Designing a minibinder against a tRNA pseudouridine synthase

The starting design was a 63-residue minibinder that laid three strands and a helix against a mostly β-strand surface of its target, tRNA pseudouridine synthase from Nannochloropsis gaditana. All structures and binding outcomes here were predicted by computer, and none was measured in an assay.

Target sequence, possibly one domain of the enzyme: MYNSRSKLYTYRFSTRAVADPLHRNYCCAVPRGEALDLHKLAELTSIFEGKHDYQNFANRLQHKRRMSKKGEEFSTVRHVRSVELVSEAPEEYAIHVLLDGALQRMVRNMVGGLWAVARGDMSEAELRRALDGPLYAKGRSPIRAAPAHGLTLEWVYYDDF

Starting binder sequence: MDRIRIMFYENSRGHLYLILIVYRRNADGTRTARRFRRRVDDAKTRKERRAAAVEFKAEVLAQ

Folding the sequences together gives this model.
Amino acid sequence: MYNSRSKLYTYRFSTRAVADPLHRNYCCAVPRGEALDLHKLAELTSIFEGKHDYQNFANRLQHKRRMSKKGEEFSTVRHVRSVELVSEAPEEYAIHVLLDGALQRMVRNMVGGLWAVARGDMSEAELRRALDGPLYAKGRSPIRAAPAHGLTLEWVYYDDF
Amino acid sequence: MDRIRIMFYENSRGHLYLILIVYRRNADGTRTARRFRRRVDDAKTRKERRAAAVEFKAEVLAQ
Repeated sequence: MYNSRSKLYTYRFSTRAVADPLHRNYCCAVPRGEALDLHKLAELTSIFEGKHDYQNFANRLQHKRRMSKKGEEFSTVRHVRSVELVSEAPEEYAIHVLLDGALQRMVRNMVGGLWAVARGDMSEAELRRALDGPLYAKGRSPIRAAPAHGLTLEWVYYDDF
Repeated sequence: MDRIRIMFYENSRGHLYLILIVYRRNADGTRTARRFRRRVDDAKTRKERRAAAVEFKAEVLAQ
């Protein structure tokens, strides 16, 4: 048996102006309700794959660092195995994220960053710099976490046979 | 090209499932995901789990 778990996150969203009532509790409409550039989204998913410093995609880092035992380093480096943009139906999509462990709101912030670039609110270069880059000064982050209700989690065991 | 992810899930009753997700690329760059699962309670070692995964992958791809 494996010594640690991995996680499969699925973030579901709709590009409709009003989310389908049948899926409302777990399928989030994209902020602003505008058409999202799906080609750009699909191209960008690979940005997050690999081992990176995700400190700019985490919330409450100062709280977490204060709760760490004295002498222990709190790492913001995580390993994301894959990120896939999936079409489930017309105007209904999911982002699948397979990873070993996540920082607080990390997946929601990754989705928020992808949305920001796809809408044109953030450049791809800015998103790449946020990954592995220096921590944003307080209040200066352009990244907004996607709403919680779009996210579901499965605990899995991943093996790279 | 298709991408394939293989993982295992263990439920609260101790049943082990092999999960295979096949991601096929669509014309617009998005993917279609097809999810397959098989109960594999008898695969107790890493070697047995690998053998089950290879067999299941071959069966799924032959469809």

On the binder's first strand, Arg3 formed salt bridges with target Glu49 and Glu84, and Arg5 engaged target Ser82 and Glu84. Binder Met7 rested on target Val156, while binder Phe8 made a backbone hydrogen bond with target Tyr157 and touched Phe161. On the binder's second strand, Tyr23 lay against target Glu84, Val86 and His96, hydrogen bonding to the histidine. The third strand paired with the backbone of target Leu85 and Ser87 through binder Arg31, and the helix reached target Asp159 and Phe161.

Each mutant changed binder residues in the incumbent, meaning the best design so far.

1. Phe8 to Ile, Gly29 to Arg and Arg46 to Phe made the modelled interaction much weaker. Binder position 8 lost its backbone bond with target Tyr157, and position 46, on the helix, lost its salt bridge to target Asp159. The new Arg29 paired with target Glu43, apparently too little compensation.

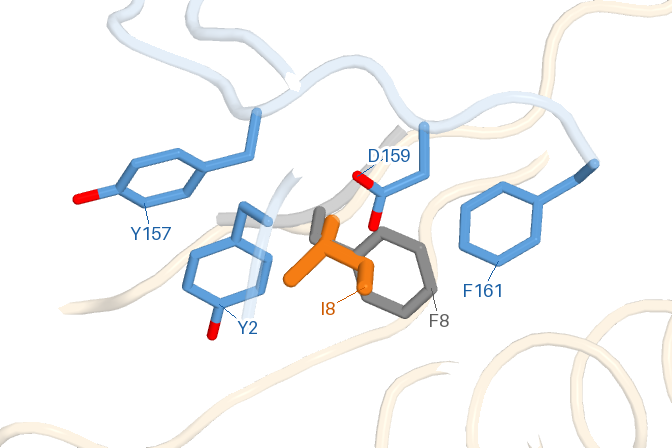
Phe8 to Ile, with the old side chain gray, the new one orange, and target Tyr2, Tyr157, Asp159 and Phe161 blue. Here and below, any dashes link polar atoms that lie close in one sampled model; the text follows the consensus of the predictions, so the two can differ.

2. With Met7 to Leu, Ile19 to His and Asp28 to Asn, predicted affinity was about level, and the incumbent stayed. Binder Leu7 reached target Leu98, Tyr157 and Asp160, and His19, on the binder's second strand, met target Trp155 and hydrogen bonded to Tyr157. Losing the salt bridge from binder Arg5 to target Glu84 may have offset these gains.

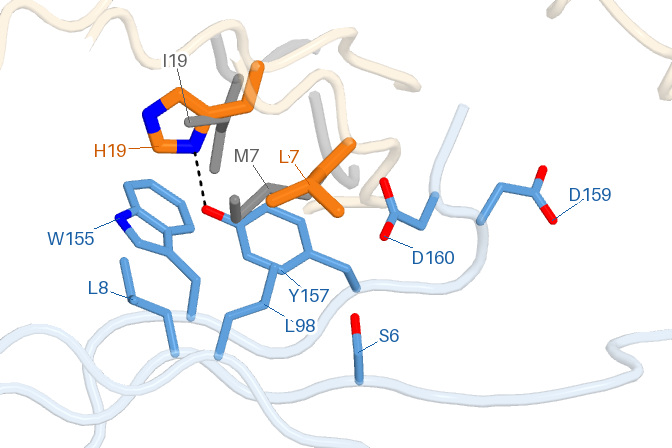
Met7 to Leu and Ile19 to His, with target Leu98, Trp155, Tyr157 and Asp160.

3. Tyr23 to Leu, Arg35 to Gln and Arg49 to Ala gave a mutant far less likely to bind, by the model. Lacking the ring and hydroxyl, binder Leu23 kept target Glu84 but let go of Val86 and His96. Neutral Gln35 on the binder could not sustain the salt bridge with target Glu154. Either loss could have mattered.

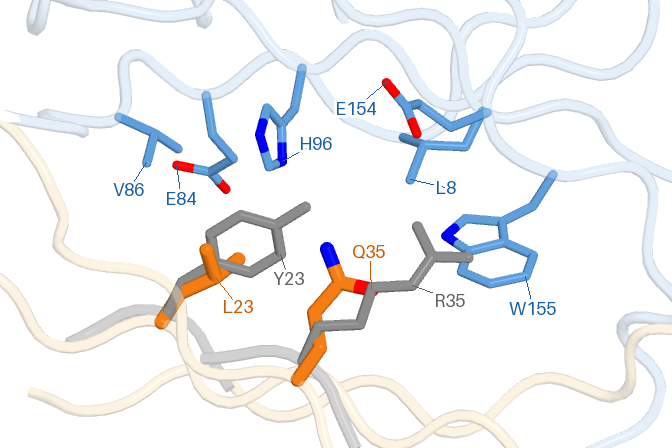
Tyr23 to Leu and Arg35 to Gln, with target Glu84, Val86, His96 and Glu154.

4. After Arg3 to Lys, Phe8 to Gln and Arg31 to Val, predicted affinity fell. Binder Lys3 no longer reached target Glu49, and binder positions 5 and 31 lost their salt bridges with target Glu84. Poorer pairing with this acidic patch plausibly outweighed a new hydrogen bond from binder Gln8 to target Asp159.

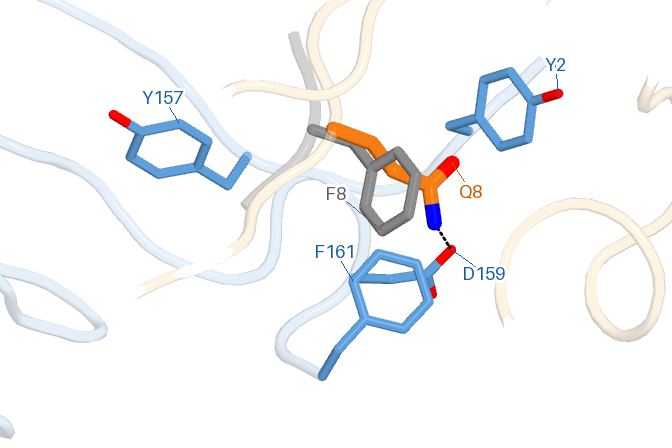
Phe8 to Gln, beside target Tyr2, Tyr157, Asp159 and Phe161.

5. Phe8 to Leu, Tyr9 to Phe and Ala33 to Leu weakened the modelled interaction. Binder Leu8 moved its backbone bond from target Tyr157 to Tyr158, and binder Phe9 settled against target Trp155 and Tyr157. However, binder Leu33 only grazed target Val86, where alanine had fitted, perhaps because it was too bulky. Binder Arg5 also lost its salt bridge.

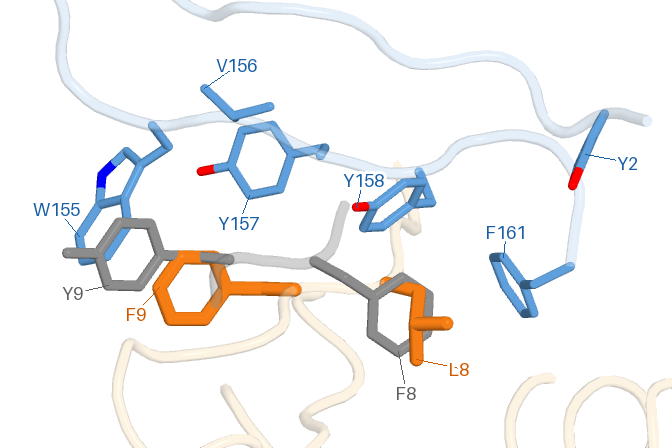
Phe8 to Leu and Tyr9 to Phe, with target Trp155, Tyr157, Tyr158 and Phe161.

6. The mutant with Ala27 to Pro, Arg31 to Ile and Arg50 to Glu was much less likely to bind, by the model. It could not be placed reliably on the target, so no new contacts explain the result. Removing two arginines and adding a negative charge may have suited this acidic surface poorly.

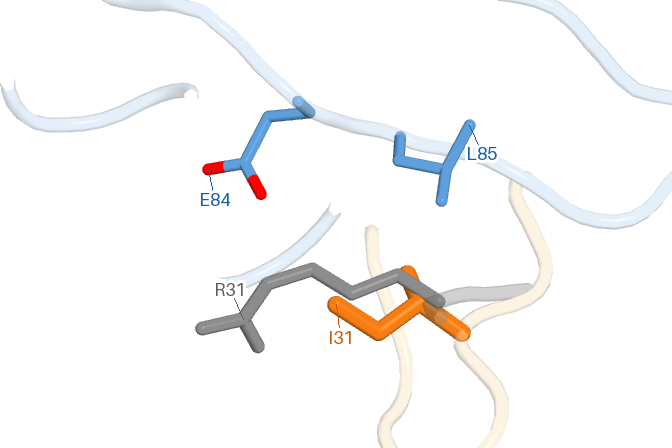
Arg31 to Ile, with target Glu84 and Leu85.

7. Arg5 to Gln, Tyr9 to Arg and Asn26 to Ser lowered predicted affinity. Binder Gln5 exchanged target Ser82 and Glu84 for a hydrogen bond to Arg81 and contact with Leu98, while binder Arg9 lay against target Trp155 and Tyr157. The missing charge at position 5 was one possible cause.

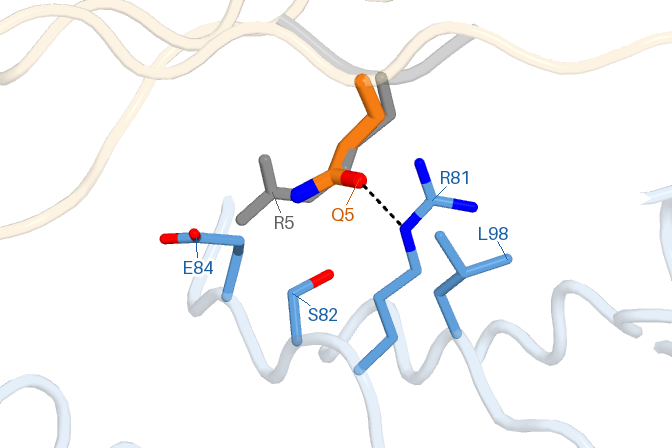
Arg5 to Gln, among target Arg81, Ser82, Glu84 and Leu98.

8. With Arg5 to Lys, Phe8 to Leu and Arg31 to Phe, the modelled interaction got stronger, and this mutant became the incumbent. Binder Lys5 kept the bonds to target Ser82 and Glu84 and added contact with Leu98. Binder Leu8 nestled among target Tyr2, Tyr158 and Phe161, bonding to the Tyr158 backbone. Binder Phe31 traded a salt bridge for ring packing against target Glu84 and Val86. Broader packing probably helped, but no single change earned the credit, and Leu8 had also appeared in unsuccessful mutant 5.

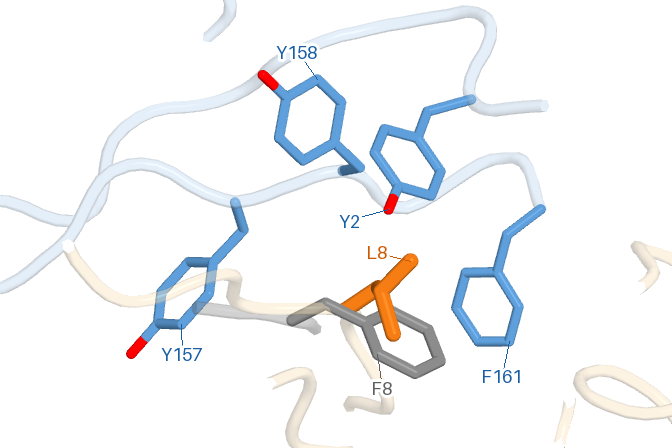
Phe8 to Leu, with target Tyr2, Tyr157, Tyr158 and Phe161.

9. Lys5 to Pro, Arg49 to Pro and Ala53 to Glu sent predicted affinity sharply down. The binder shifted, its position 5 lost target Ser82 and Glu84, and its helix positions 49 and 53 left target Tyr2 and Phe161, respectively. Proline lacks a backbone amide hydrogen and may have distorted both strand and helix.

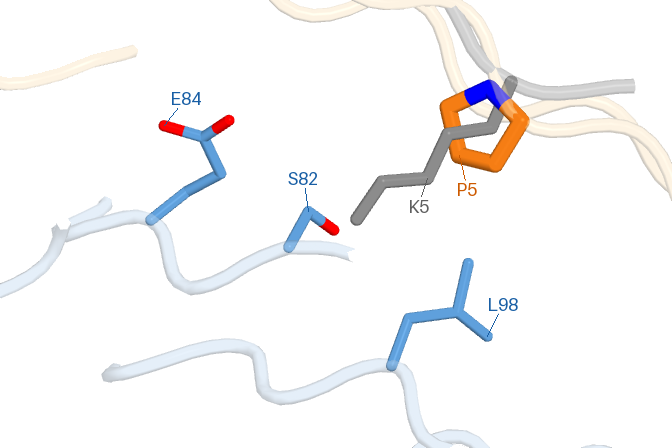
Lys5 to Pro, beside target Ser82, Glu84 and Leu98.

10. Leu18 to Phe, Phe31 to Leu and Arg35 to Leu left the design far less likely to bind, by the model. The contacts offered little explanation. Binder Phe18 still touched target Phe161, binder Leu31 retained the packing partners and backbone bonds of phenylalanine, and binder Leu35 gained contact with target Trp155.

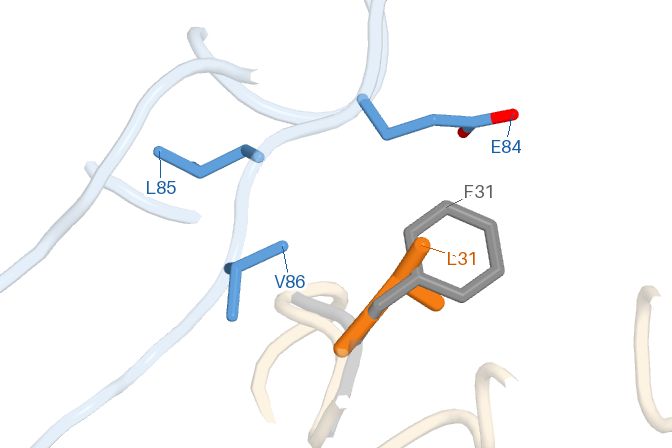
Phe31 to Leu, with target Glu84, Leu85 and Val86.

11. Leu8 to Met, Glu10 to Pro and Tyr23 to Phe greatly weakened the modelled interaction. Binder Met8 gave up packing with target Tyr2, Tyr158 and Phe161, and its backbone bond returned to target Tyr157. Binder Phe23 kept its ring contacts but had no hydroxyl for target His96. Both losses, and a proline in the first strand, could have contributed.

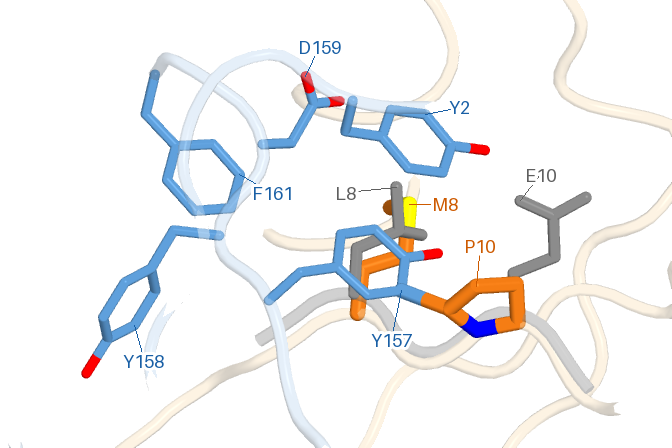
Leu8 to Met and Glu10 to Pro, with target Tyr2, Tyr157, Tyr158, Asp159 and Phe161.

12. After Ile6 to Val, Met7 to Leu and Ile19 to His, predicted affinity rose, and all three changes entered the incumbent. Binder Val6 and Leu8 gained backbone bonds with target Phe161 and Asp159, respectively, although Leu8 shed some packing. Binder Leu7 added target Asp160, and binder His19 added target Trp155 and a hydrogen bond to Tyr157. Longer strand pairing may have been the benefit. Leu7 and His19 had brought no net gain in mutant 2, so the accompanying changes presumably mattered.

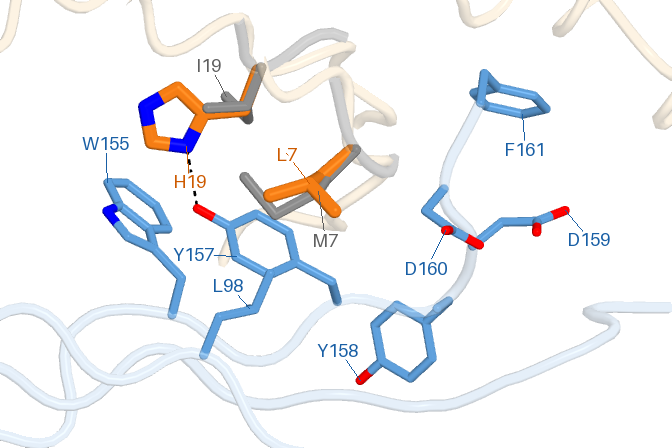
Met7 to Leu and Ile19 to His, with target Leu98, Trp155 and Tyr157 through Phe161.

13. The mutant carrying Arg3 to Lys, Leu7 to Phe and Tyr23 to Phe was much less likely to bind, by the model. Binder Lys3 and Phe7 kept the same partners, but Phe23 again lost the hydrogen bond to target His96, suggesting that the hydroxyl mattered. Binder Arg46 also lost its hold on target Asp160 and Phe161.

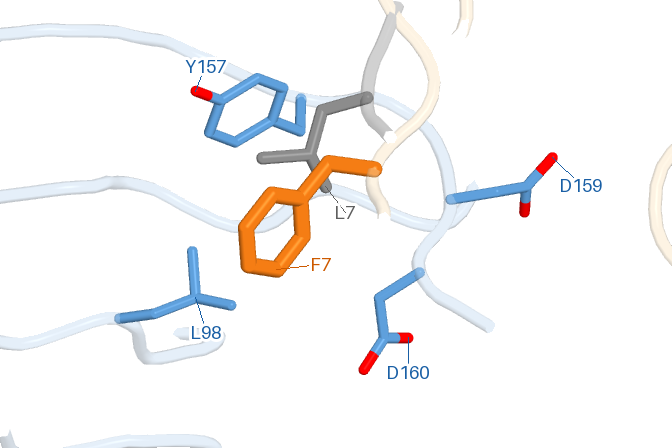
Leu7 to Phe, among target Leu98, Tyr157, Asp159 and Asp160.

14. With Lys5 to His, Asp28 to Asn and Val54 to Ala, the modelled interaction got weaker. Binder His5, probably uncharged, still hydrogen bonded to target Ser82 but made no salt bridge with Glu84. The backbone bonds to target Asp159 and Phe161 also disappeared, which may have added to the cost. The other two changed positions had little or no target contact.

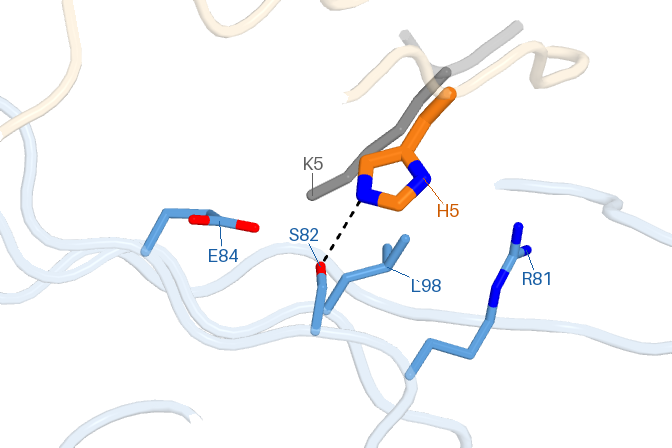
Lys5 to His, with target Arg81, Ser82, Glu84 and Leu98.

15. Tyr9 to Ile, Leu16 to Met and Arg35 to Ile left predicted affinity essentially unchanged, and the incumbent stood. Binder Ile9 covered target Trp155 and Tyr157 as tyrosine had, suggesting that a ring was optional there. Binder position 16 stayed off the interface, and removing the positive charge near target Arg12 at binder position 35 brought no evident benefit.

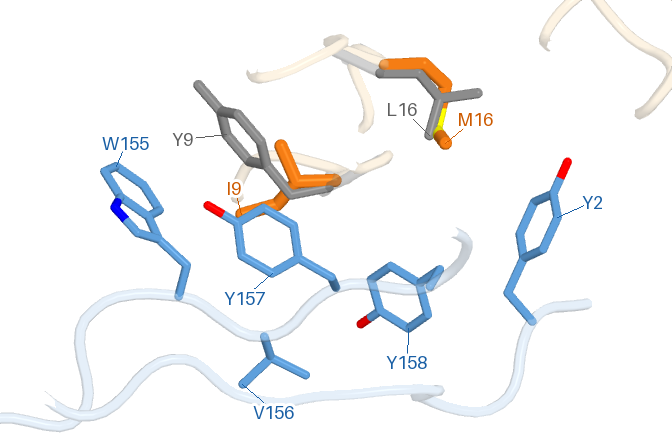
Tyr9 to Ile and Leu16 to Met, with target Tyr2 and Trp155 through Tyr158.

16. Lys5 to Gln, Glu10 to Asp and Ile21 to Thr made binding less likely, by the model. Binder Gln5 held target Ser82 but lost Glu84 and Leu98. This seemed the likeliest cause, since binder Asp10 still touched target Tyr158 and binder Ile21 had only brushed the target.

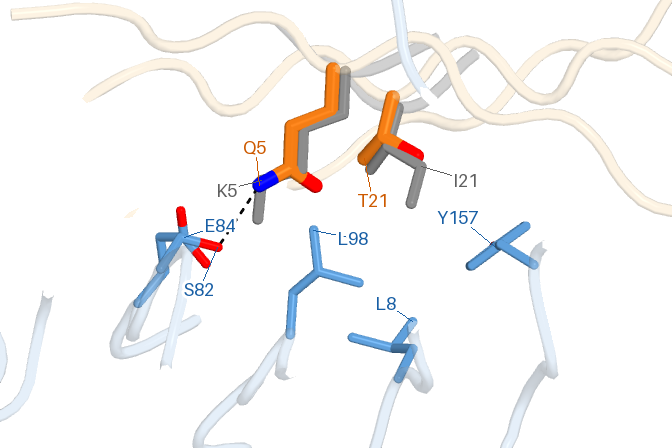
Lys5 to Gln and Ile21 to Thr, with target Leu8, Ser82, Glu84, Leu98 and Tyr157.

17. After Arg3 to Asp, Leu16 to Ala and Tyr23 to Trp, predicted affinity fell steeply. Reversing the charge at binder position 3 removed the salt bridges with target Glu49 and Glu84 and probably introduced repulsion. Binder Lys5 also left its usual partners. Binder Trp23 preserved the ring packing but not the hydrogen bond to target His96.

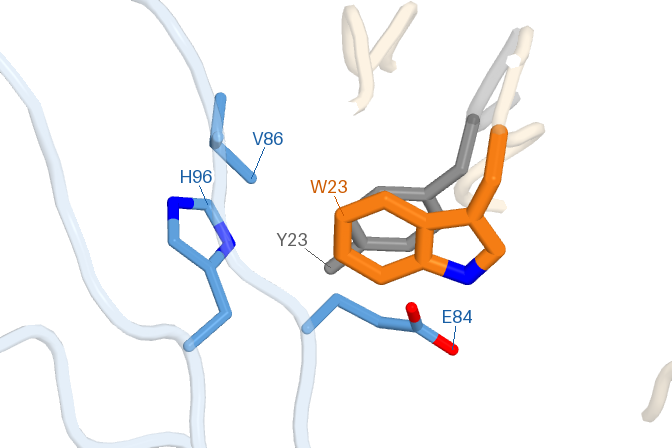
Tyr23 to Trp, beside target Glu84, Val86 and His96.

The best design overall was mutant 12, which had a confidently predicted interface and was more likely to bind than the start, by the model. It carried Arg5 to Lys, Ile6 to Val, Met7 to Leu, Phe8 to Leu, Ile19 to His and Arg31 to Phe.

Final binder sequence: MDRIKVLLYENSRGHLYLHLIVYRRNADGTFTARRFRRRVDDAKTRKERRAAAVEFKAEVLAQ

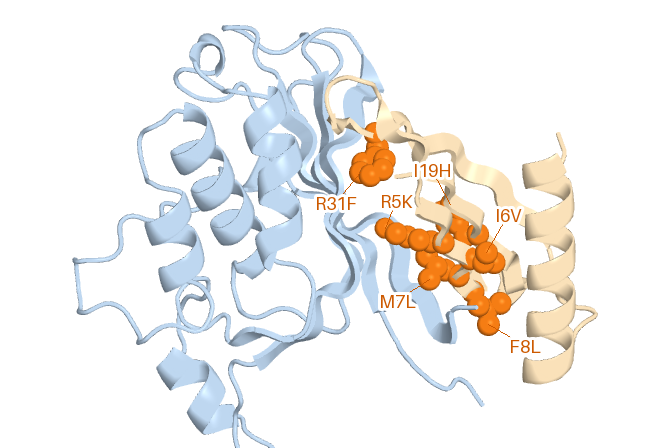
The whole final complex, with the target pale blue, the binder pale orange and side chains that differ from the start as orange spheres.

The predictions favored a binder that paired backbones with two stretches of the target: binder positions 6 and 8 with target Tyr158, Asp159 and Phe161, and binder position 31 with target Leu85 and Ser87. They also favored positive side chains at binder positions 3 and 5, facing the acidic patch of target Glu49 and Glu84, and tyrosine at binder position 23, offering both a ring and a hydroxyl to target His96. The preferred packing used leucines at binder positions 7 and 8, phenylalanine at 31, and histidine at 19 against target Trp155 and Tyr157.

The predictions went against neutral residues at binder position 5, an acid at 3, added prolines and possibly bulk at 33. Every mutant that replaced binder Tyr23 lost the His96 hydrogen bond to the target and fared far worse. Because changes always came in groups, each of these preferences remains an inference.